# Reshaping a minibinder for an Entotheonella acetyltransferase

The target is an acetyltransferase from Entotheonella.

Target sequence: MGEGVWIRKHAIIGTNVAIGHYTHIGKKAEIGDTVADLYGVSIGDWSSIGKHTTIGFNVLVGHYTTVRKKVRIGNLVTIGDYVYIGKKAEICDGTVIPDYSVIPPNTKVGCP

Starting binder: QSEKEELEEELKKLKLRFKALVKRLKYILKESKYDEDFEVALKIIFQGFKDTFIEFIEVQKKLKKVQ

A model of the two together, with the target as the first chain:
Amino acid sequence: MGEGVWIRKHAIIGTNVAIGHYTHIGKKAEIGDTVADLYGVSIGDWSSIGKHTTIGFNVLVGHYTTVRKKVRIGNLVTIGDYVYIGKKAEICDGTVIPDYSVIPPNTKVGCP
Amino acid sequence: QSEKEELEEELKKLKLRFKALVKRLKYILKESKYDEDFEVALKIIFQGFKDTFIEFIEVQKKLKKVQ
Repeated sequence: MGEGVWIRKHAIIGTNVAIGHYTHIGKKAEIGDTVADLYGVSIGDWSSIGKHTTIGFNVLVGHYTTVRKKVRIGNLVTIGDYVYIGKKAEICDGTVIPDYSVIPPNTKVGCP
Repeated sequence: QSEKEELEEELKKLKLRFKALVKRLKYILKESKYDEDFEVALKIIFQGFKDTFIEFIEVQKKLKKVQ
């Protein structure tokens, strides 16, 4: 856990999750897997994960990146730096979101 | 010369970053609800602007030295 990390009530953080400095995790967010042997999640500095957002395993989230509330992020996802992901978006398995991207609310990316 | 070209490319990337931050700000300002997630998102945007301006100044100083 980095300096200045703020994790809101009832967030569920898996066993192999690295969270950068000054990063915020919203209420009831679910990040990673509670089973100890899965690949983890890395979230950069100055980033935020909104309330009720879920993140699977083997996910990278960059620096200065904002994930709004009720977003679903699957497995094997890479999200770059300075990215904005709007409310209720869905980022499906194996998706790469480049730096500086803006994903509108309710948008599905990388989904079959 | 190669250093000058690298610094000029860095300036282009900083301009792209600035534009992305402005676009993100416009998206957030369209939201009518104020809550703690909104406040955090704004703080992150403003930290992004601050860092971008600092880096811009540093690149300009370096360009001045190689000219």

All structures and binding outcomes here are computer predictions, not measurements.

## Side chains along the two helices

Problem: Will D51L let the binder engage the target more strongly?

Solution: No, predicted binding is weaker. This swap on helix 2 replaces a charged side chain with a hydrophobic one, but neither version is placed reliably on the target, so contacts cannot explain the loss. The starting design remains the template, meaning the best design so far and the basis for the next mutant.

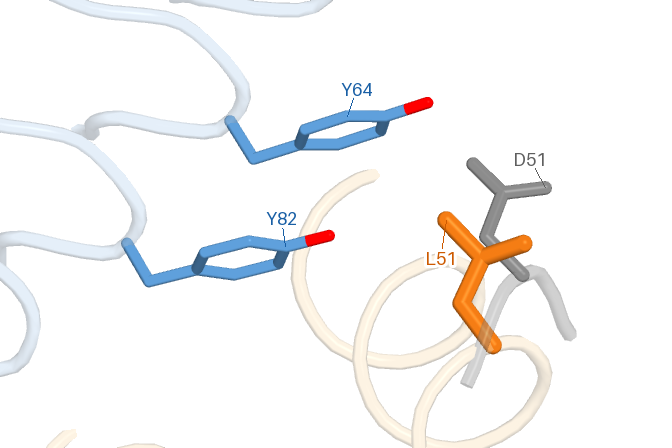
D51L near target Tyr64 and Tyr82, with the old side chain gray, the new one orange and target residues blue. The close-ups each come from a single predicted structure, whose polar contacts are dashed; a bond that most other predictions lack is treated as absent in the text.

Problem: Any binding penalty from Q47W?

Solution: Yes, a penalty is predicted. Tryptophan puts a bulky aromatic ring where helix 2 had a flexible amide. The binder's position on the target stays uncertain, and so does the cause.

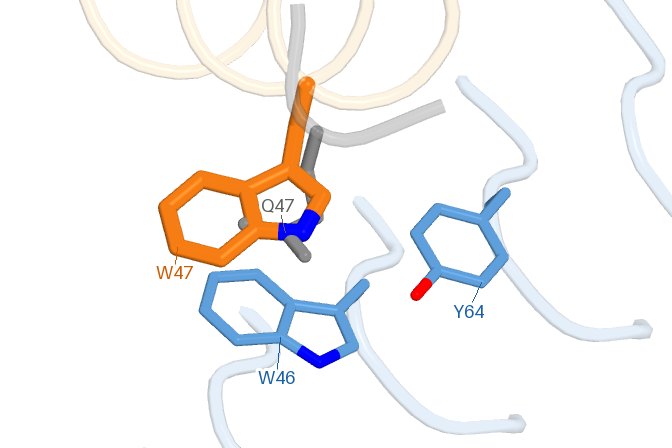
Q47W beside target Trp46 and Tyr64.

Problem: Does E36D undermine the template?

Solution: No, it keeps pace in predicted binding. The shorter Asp36 on helix 2 forms a salt bridge with target Arg8, though the template offers no dependable contacts for comparison. The swap is not kept.

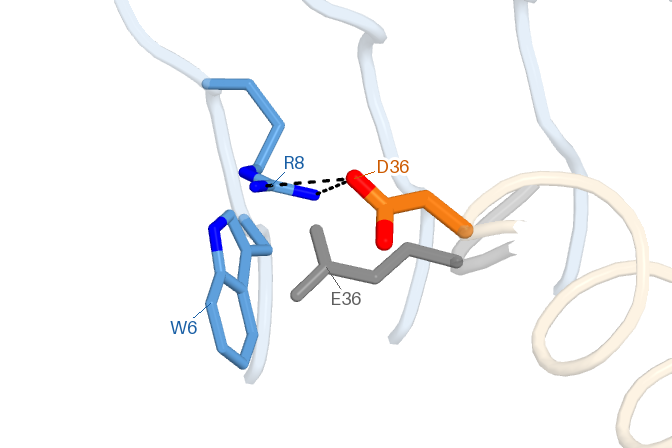
E36D with target Trp6 and Arg8.

Problem: Does R17N improve binding, or is it a liability?

Solution: It's a predicted liability. Asparagine takes both reach and positive charge from this helix 1 position. With neither version settling clearly on the target, no particular contact can be blamed.

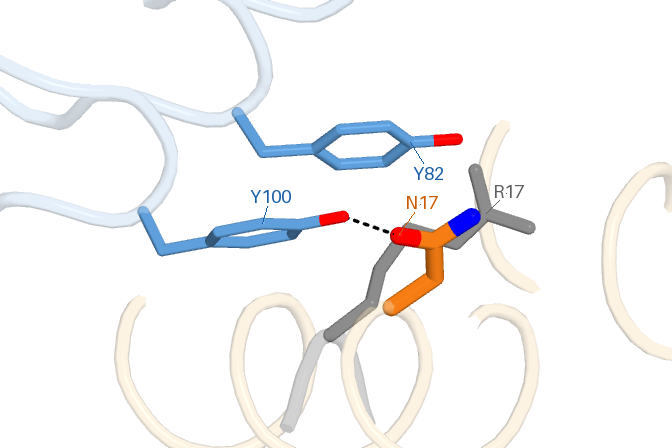
R17N near target Tyr82 and Tyr100.

Problem: What does A20S do to binding?

Solution: It strengthens predicted binding. The binder now has a well-defined placement, with Ser20 on helix 1 resting against target Tyr100 and hydrogen bonding to the backbone of target Tyr82 and Tyr100. The added hydroxyl probably anchors the helix while taking up little extra room. This mutant becomes the template.

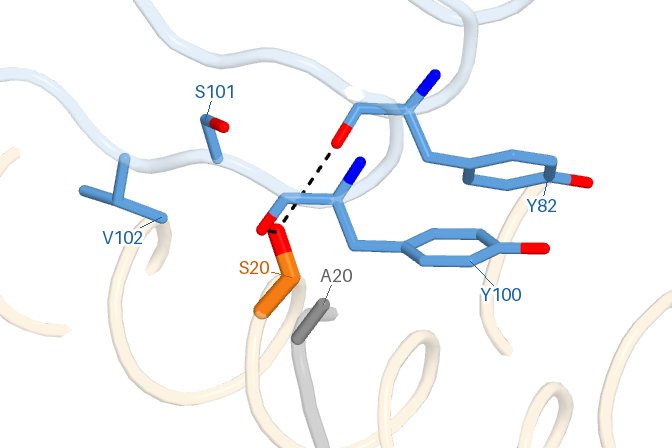
A20S among target Tyr82, Tyr100, Ser101 and Val102.

## The target's tyrosines and their basic neighbors

Problem: Will R24L+E31G let the binder engage the target more strongly?

Solution: No, it is expected to bind about as strongly. On helix 1, Leu24 still lies against target Tyr84 but lacks Arg24's hydrogen bonds to target Thr66 and the backbone of Tyr64 and Tyr82. Binder Ser20 loses its backbone bonds too. In the binder's loop, Gly31 gives up the salt bridge to target Arg68, but binder Asp35 forms one instead, which may partly compensate. Neither swap is kept.

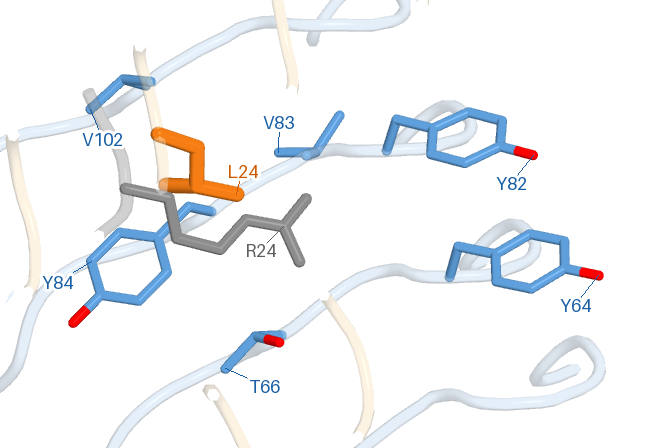
R24L with target Tyr64, Thr66, Tyr82 and Tyr84.

Problem: Any binding penalty from D37Y?

Solution: Yes, a large predicted penalty. Asp37 on helix 2 only grazes target Gly50, Lys51 and Arg68, yet with tyrosine the binder no longer has a reliable placement. A small acid probably suits this positively charged corner much better than a big neutral ring.

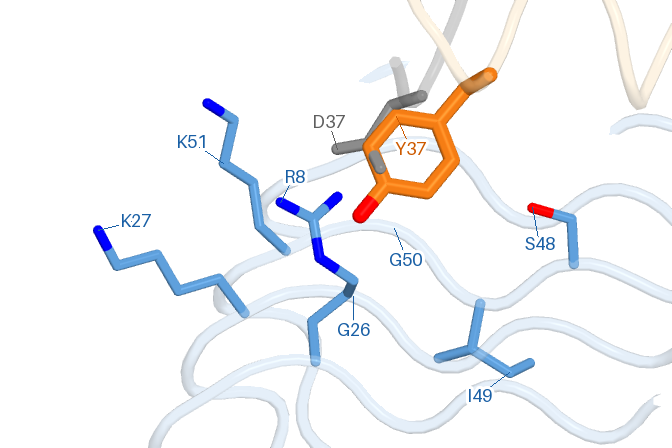
D37Y near target Arg8, Gly26, Gly50 and Lys51.

Problem: Does L16F+R17D undermine what the template already does well?

Solution: Yes, it severely undermines predicted binding. On the template's helix 1, Leu16 and Arg17 both touch target Tyr100, and Arg17 also lies along target Tyr82 and hydrogen bonds to it. The mutant cannot be positioned with confidence. Short, acidic aspartate is probably a poor stand-in for arginine, but phenylalanine's bulk may contribute.

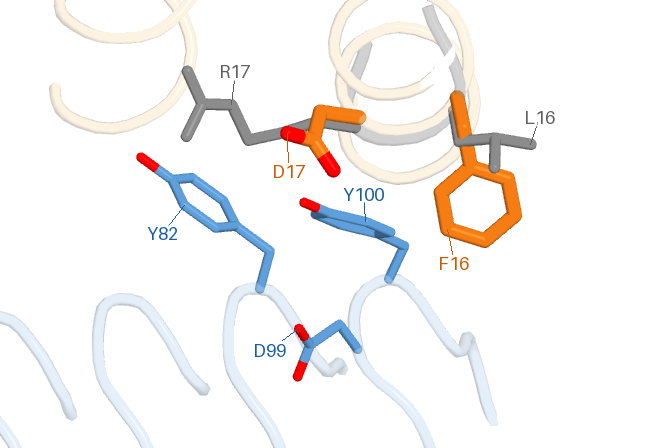
L16F+R17D laid onto the template's pose, with target Tyr82, Asp99 and Tyr100.

Problem: Does D51Y improve binding, or is it a liability?

Solution: It's a liability in the prediction. Binder Asp51 hydrogen bonds to target Tyr64, whereas the mutant's whole placement is uncertain. Leucine also fared worse here, suggesting that this position disfavors bulky, uncharged side chains.

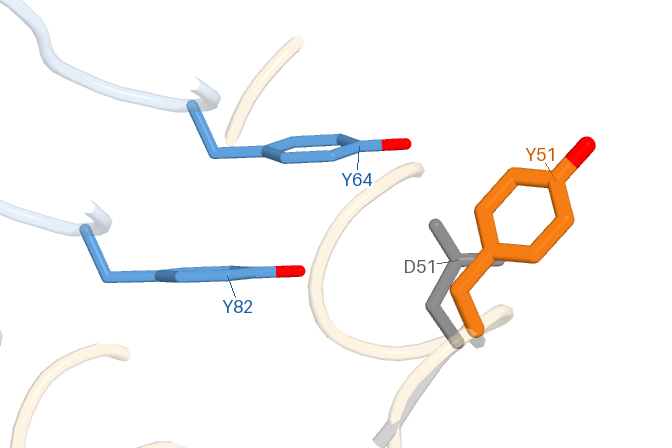
D51Y beside target Tyr64 and Tyr82.

Problem: What does R24Q do to binding?

Solution: It greatly strengthens predicted binding. Binder Gln24 keeps the hydrogen bond to the backbone of target Tyr82 and the contact with Tyr84, while dropping arginine's bonds to Tyr64 and Thr66. Farther away, binder Asp35 gains a salt bridge with target Lys51, and binder Asp37 settles against that lysine and bonds through its own backbone to target Arg68.

A compact, neutral amide may preserve the useful hydrogen bond while letting the binder seat better. R24Q joins A20S in the template.

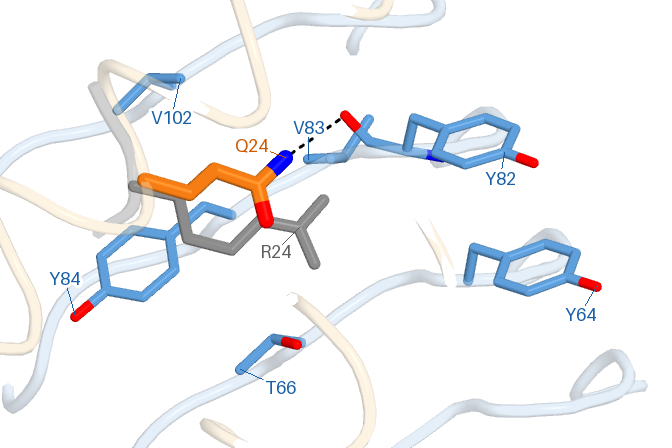
R24Q among target Tyr64, Thr66, Tyr82 and Tyr84.

Problem: Will Q24V+Y27E let the binder engage the target more strongly?

Solution: No, it is predicted to bind far less strongly. Both helix 1 positions still touch target Tyr84, but Val24 cannot make the bond to the target's Tyr82 backbone, and Glu27 loses the ring's contacts with target Val102, Pro104 and Pro105. Binder Leu16, Ser20 and Asp35 also lose contacts, although Asp37 gains some. The missing bond and the reduced nonpolar packing could both be responsible.

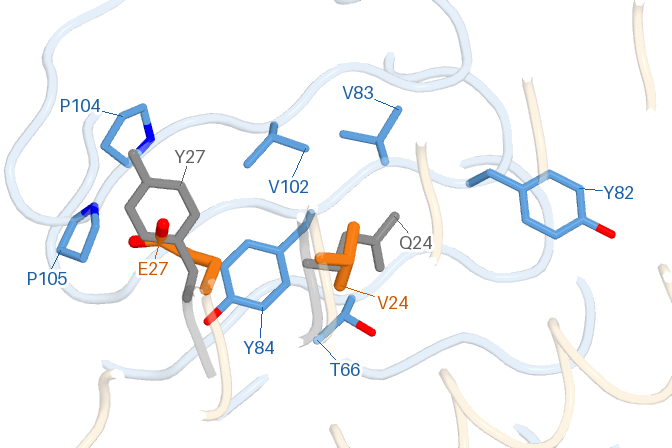
Q24V+Y27E with target Tyr82, Tyr84, Val102, Pro104 and Pro105.

Problem: Any binding penalty from R17F+E36D?

Solution: Yes, the computed penalty is large. Binder Phe17 still meets target Tyr100 but loses arginine's packing and hydrogen bond with Tyr82. Binder Asp36 only brushes target Arg8, where Glu36 made a salt bridge. E36D alone was neutral, but on an earlier template, so the loss cannot be assigned wholly to R17F.

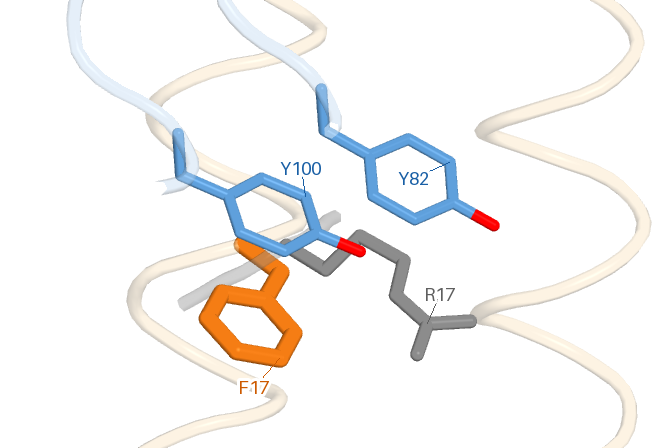
R17F beside target Tyr82 and Tyr100.

## Around target Trp46, Arg68 and Tyr84

Problem: Does E31Q+Q47E undermine what the template already does well?

Solution: Yes, it undermines modelled binding. At binder position 31, the salt bridge to target Arg68 becomes an ordinary hydrogen bond, while binder Glu47 touches target Trp46 and Tyr64 just as glutamine did. Binder Ile28, Asp35 and Asp37 each lose a contact as well. The lost charge pairing may matter, as may placing an acid against aromatic rings.

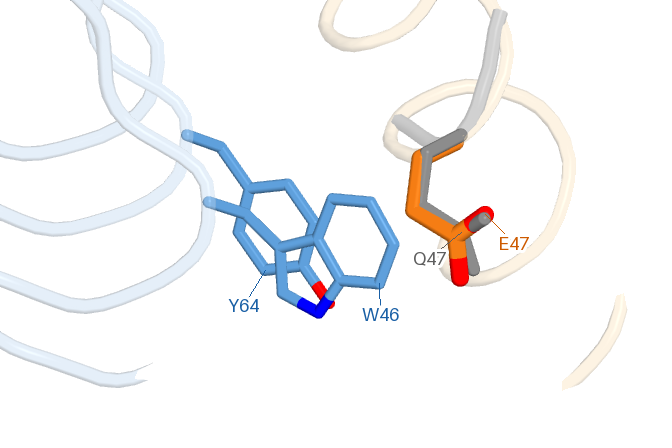
Q47E next to target Trp46 and Tyr64.

Problem: Does I28L+D51R improve binding, or is it a liability?

Solution: It improves predicted binding. On helix 1, Leu28 keeps isoleucine's contact with target Tyr84 and also reaches Arg68. Binder Arg51 stays against target Tyr64 without aspartate's hydrogen bond, and binder Ile44 parts from target Ser48. Leucine's branching may fit better, or arginine's long chain may suit the tyrosine ring, but neither swap is tested alone. Both enter the template.

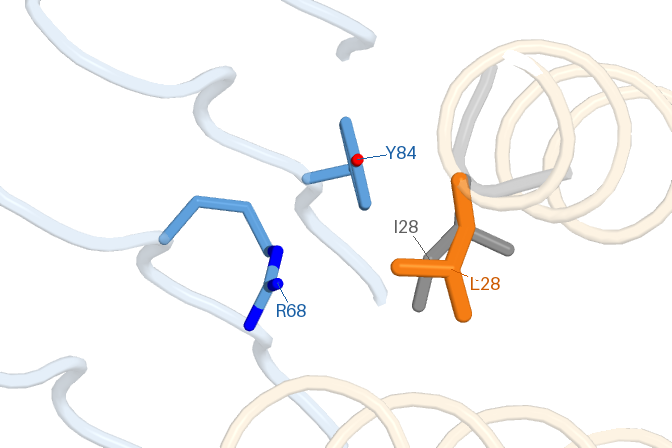
I28L with target Arg68 and Tyr84.

Problem: What does D37E do to binding?

Solution: Nothing notable; predicted binding holds steady. Binder Glu37 retains aspartate's contacts with target Lys51 and Arg68 and adds one with Gly50. Binder Ile44 regains target Ser48, while binder Asp35 loses its salt bridge and Glu36 its packing against target Arg8. Either acid seems to serve, and the template keeps Asp37.

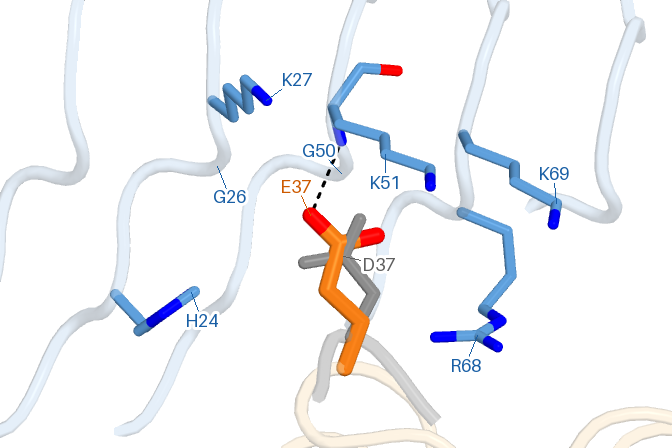
D37E among target Gly50, Lys51 and Arg68.

Problem: Will I44A let the binder engage the target more strongly?

Solution: No, less strongly, according to the prediction. Ile44 on helix 2 nestles against target Trp46, Ser47 and Tyr64, whereas alanine hardly reaches the surface. Binder Asp37 also trades its packing against target Lys51 for a salt bridge with Arg68. Lost hydrophobic contact is the likely cost.

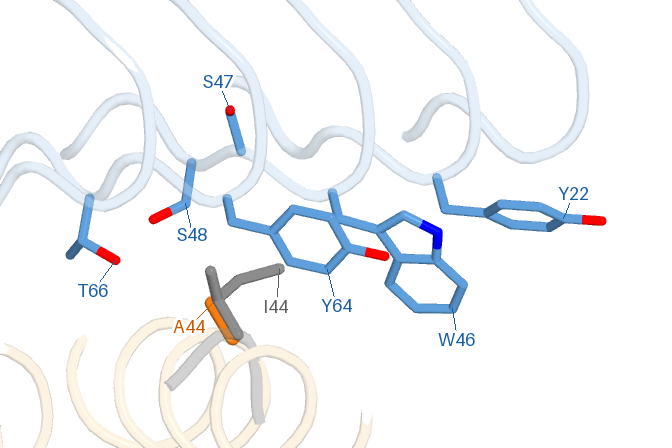
I44A near target Trp46, Ser47, Ser48 and Tyr64.

Problem: Any binding penalty from Q24W?

Solution: Yes, a heavy one is predicted. Binder Trp24 spreads over target Tyr82, Val83 and Tyr84 but loses glutamine's hydrogen bond to the Tyr82 backbone. Binder Leu21 comes away from target Tyr82, and binder Leu28 and Ile45 from target Tyr84. The large ring probably props the surfaces apart, making its own contacts at its neighbors' expense.

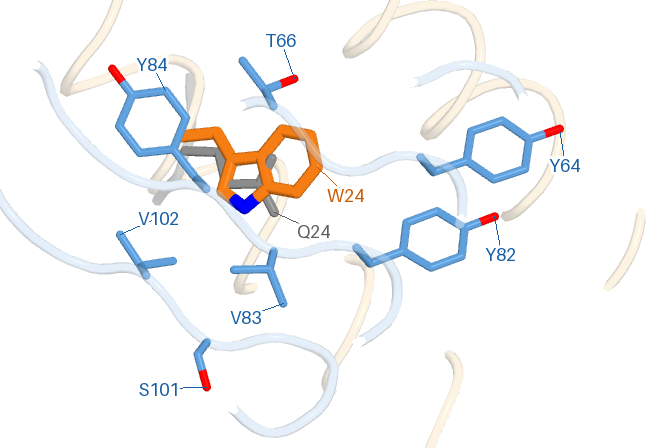
Q24W with target Tyr82, Val83 and Tyr84.

Problem: Does L28F undermine what the template already does well?

Solution: Yes, it undermines predicted binding. Binder Phe28 touches target Arg68 and Tyr84 as leucine did, but the surroundings shift. Despite some new contacts around the binder's loop, its Glu36 loses the salt bridge to target Arg8, and its Asp37 loses packing against target Lys51 and the bond to Arg68. The extra bulk may displace the start of helix 2.

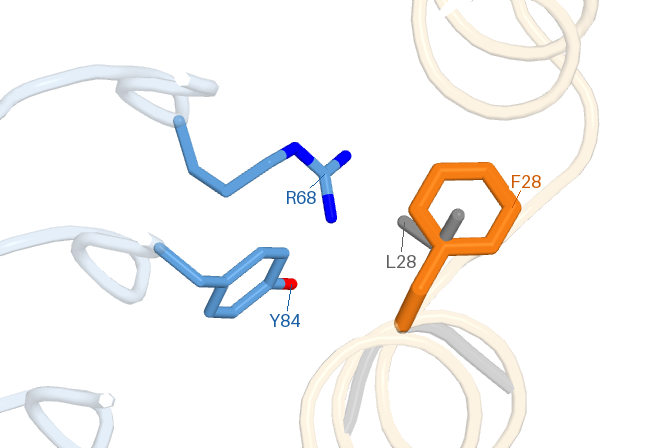
L28F beside target Arg68 and Tyr84.

Problem: Does D37N improve binding, or is it a liability?

Solution: It's a computed liability. Binder Asn37 keeps its backbone bond to target Arg68 but loses both the hydrogen bond and the packing at target Lys51. Binder Leu28 and Glu36 also lose packing, while Ile44 gains some. Since asparagine is about the size of aspartate and glutamate is tolerated, negative charge appears to be what matters.

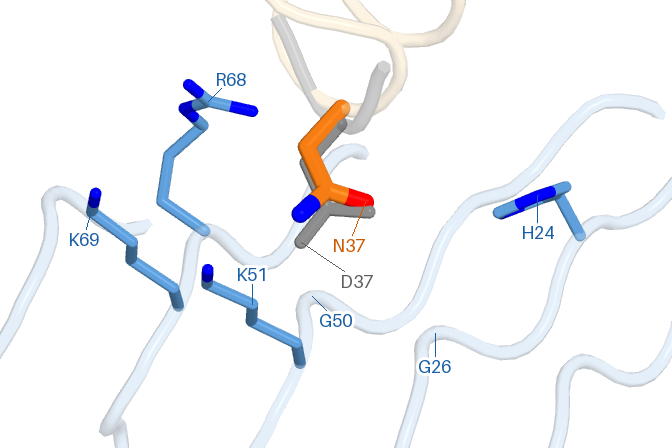
D37N near target Gly50, Lys51 and Arg68.

## The whole interface

The best design carries A20S+R24Q+I28L+D51R. It has a confidently modelled interface and is predicted to bind far better than the starting design.

Final binder: QSEKEELEEELKKLKLRFKSLVKQLKYLLKESKYDEDFEVALKIIFQGFKRTFIEFIEVQKKLKKVQ

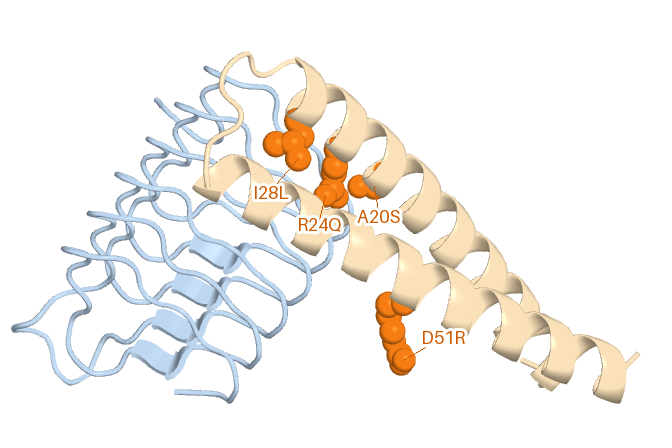
The final complex, with the target pale blue, the binder pale orange and side chains that differ from the start as orange spheres.

On helix 1, the predictions favor modestly sized polar side chains that reach the target's backbone: Ser20 at target Tyr100 and Gln24 at target Tyr82, each supported by a single swap. Around them, binder Leu16, Arg17 and Leu21 cover those tyrosines, and binder Tyr27 spans target Tyr84, Val102, Pro104 and Pro105. Every mutant lacking Arg17 fares worse, and position 28 prefers leucine to phenylalanine.

Across the loop and the start of helix 2, the predictions favor acids facing the target's basic residues. Binder Glu31, Asp35 and Glu36 pair with target Arg68, Lys51 and Arg8, respectively, and binder position 37 does best with aspartate or glutamate. Farther along, position 44 calls for a substantial hydrophobic side chain against target Trp46 and Tyr64. Binder Arg51 also meets that tyrosine, though it is supported only in combination with Leu28.

The predictions argue against aromatic bulk at binder positions 24, 28, 37 and 51, against shrinking Ile44 to alanine, and against removing the negative charge at position 37.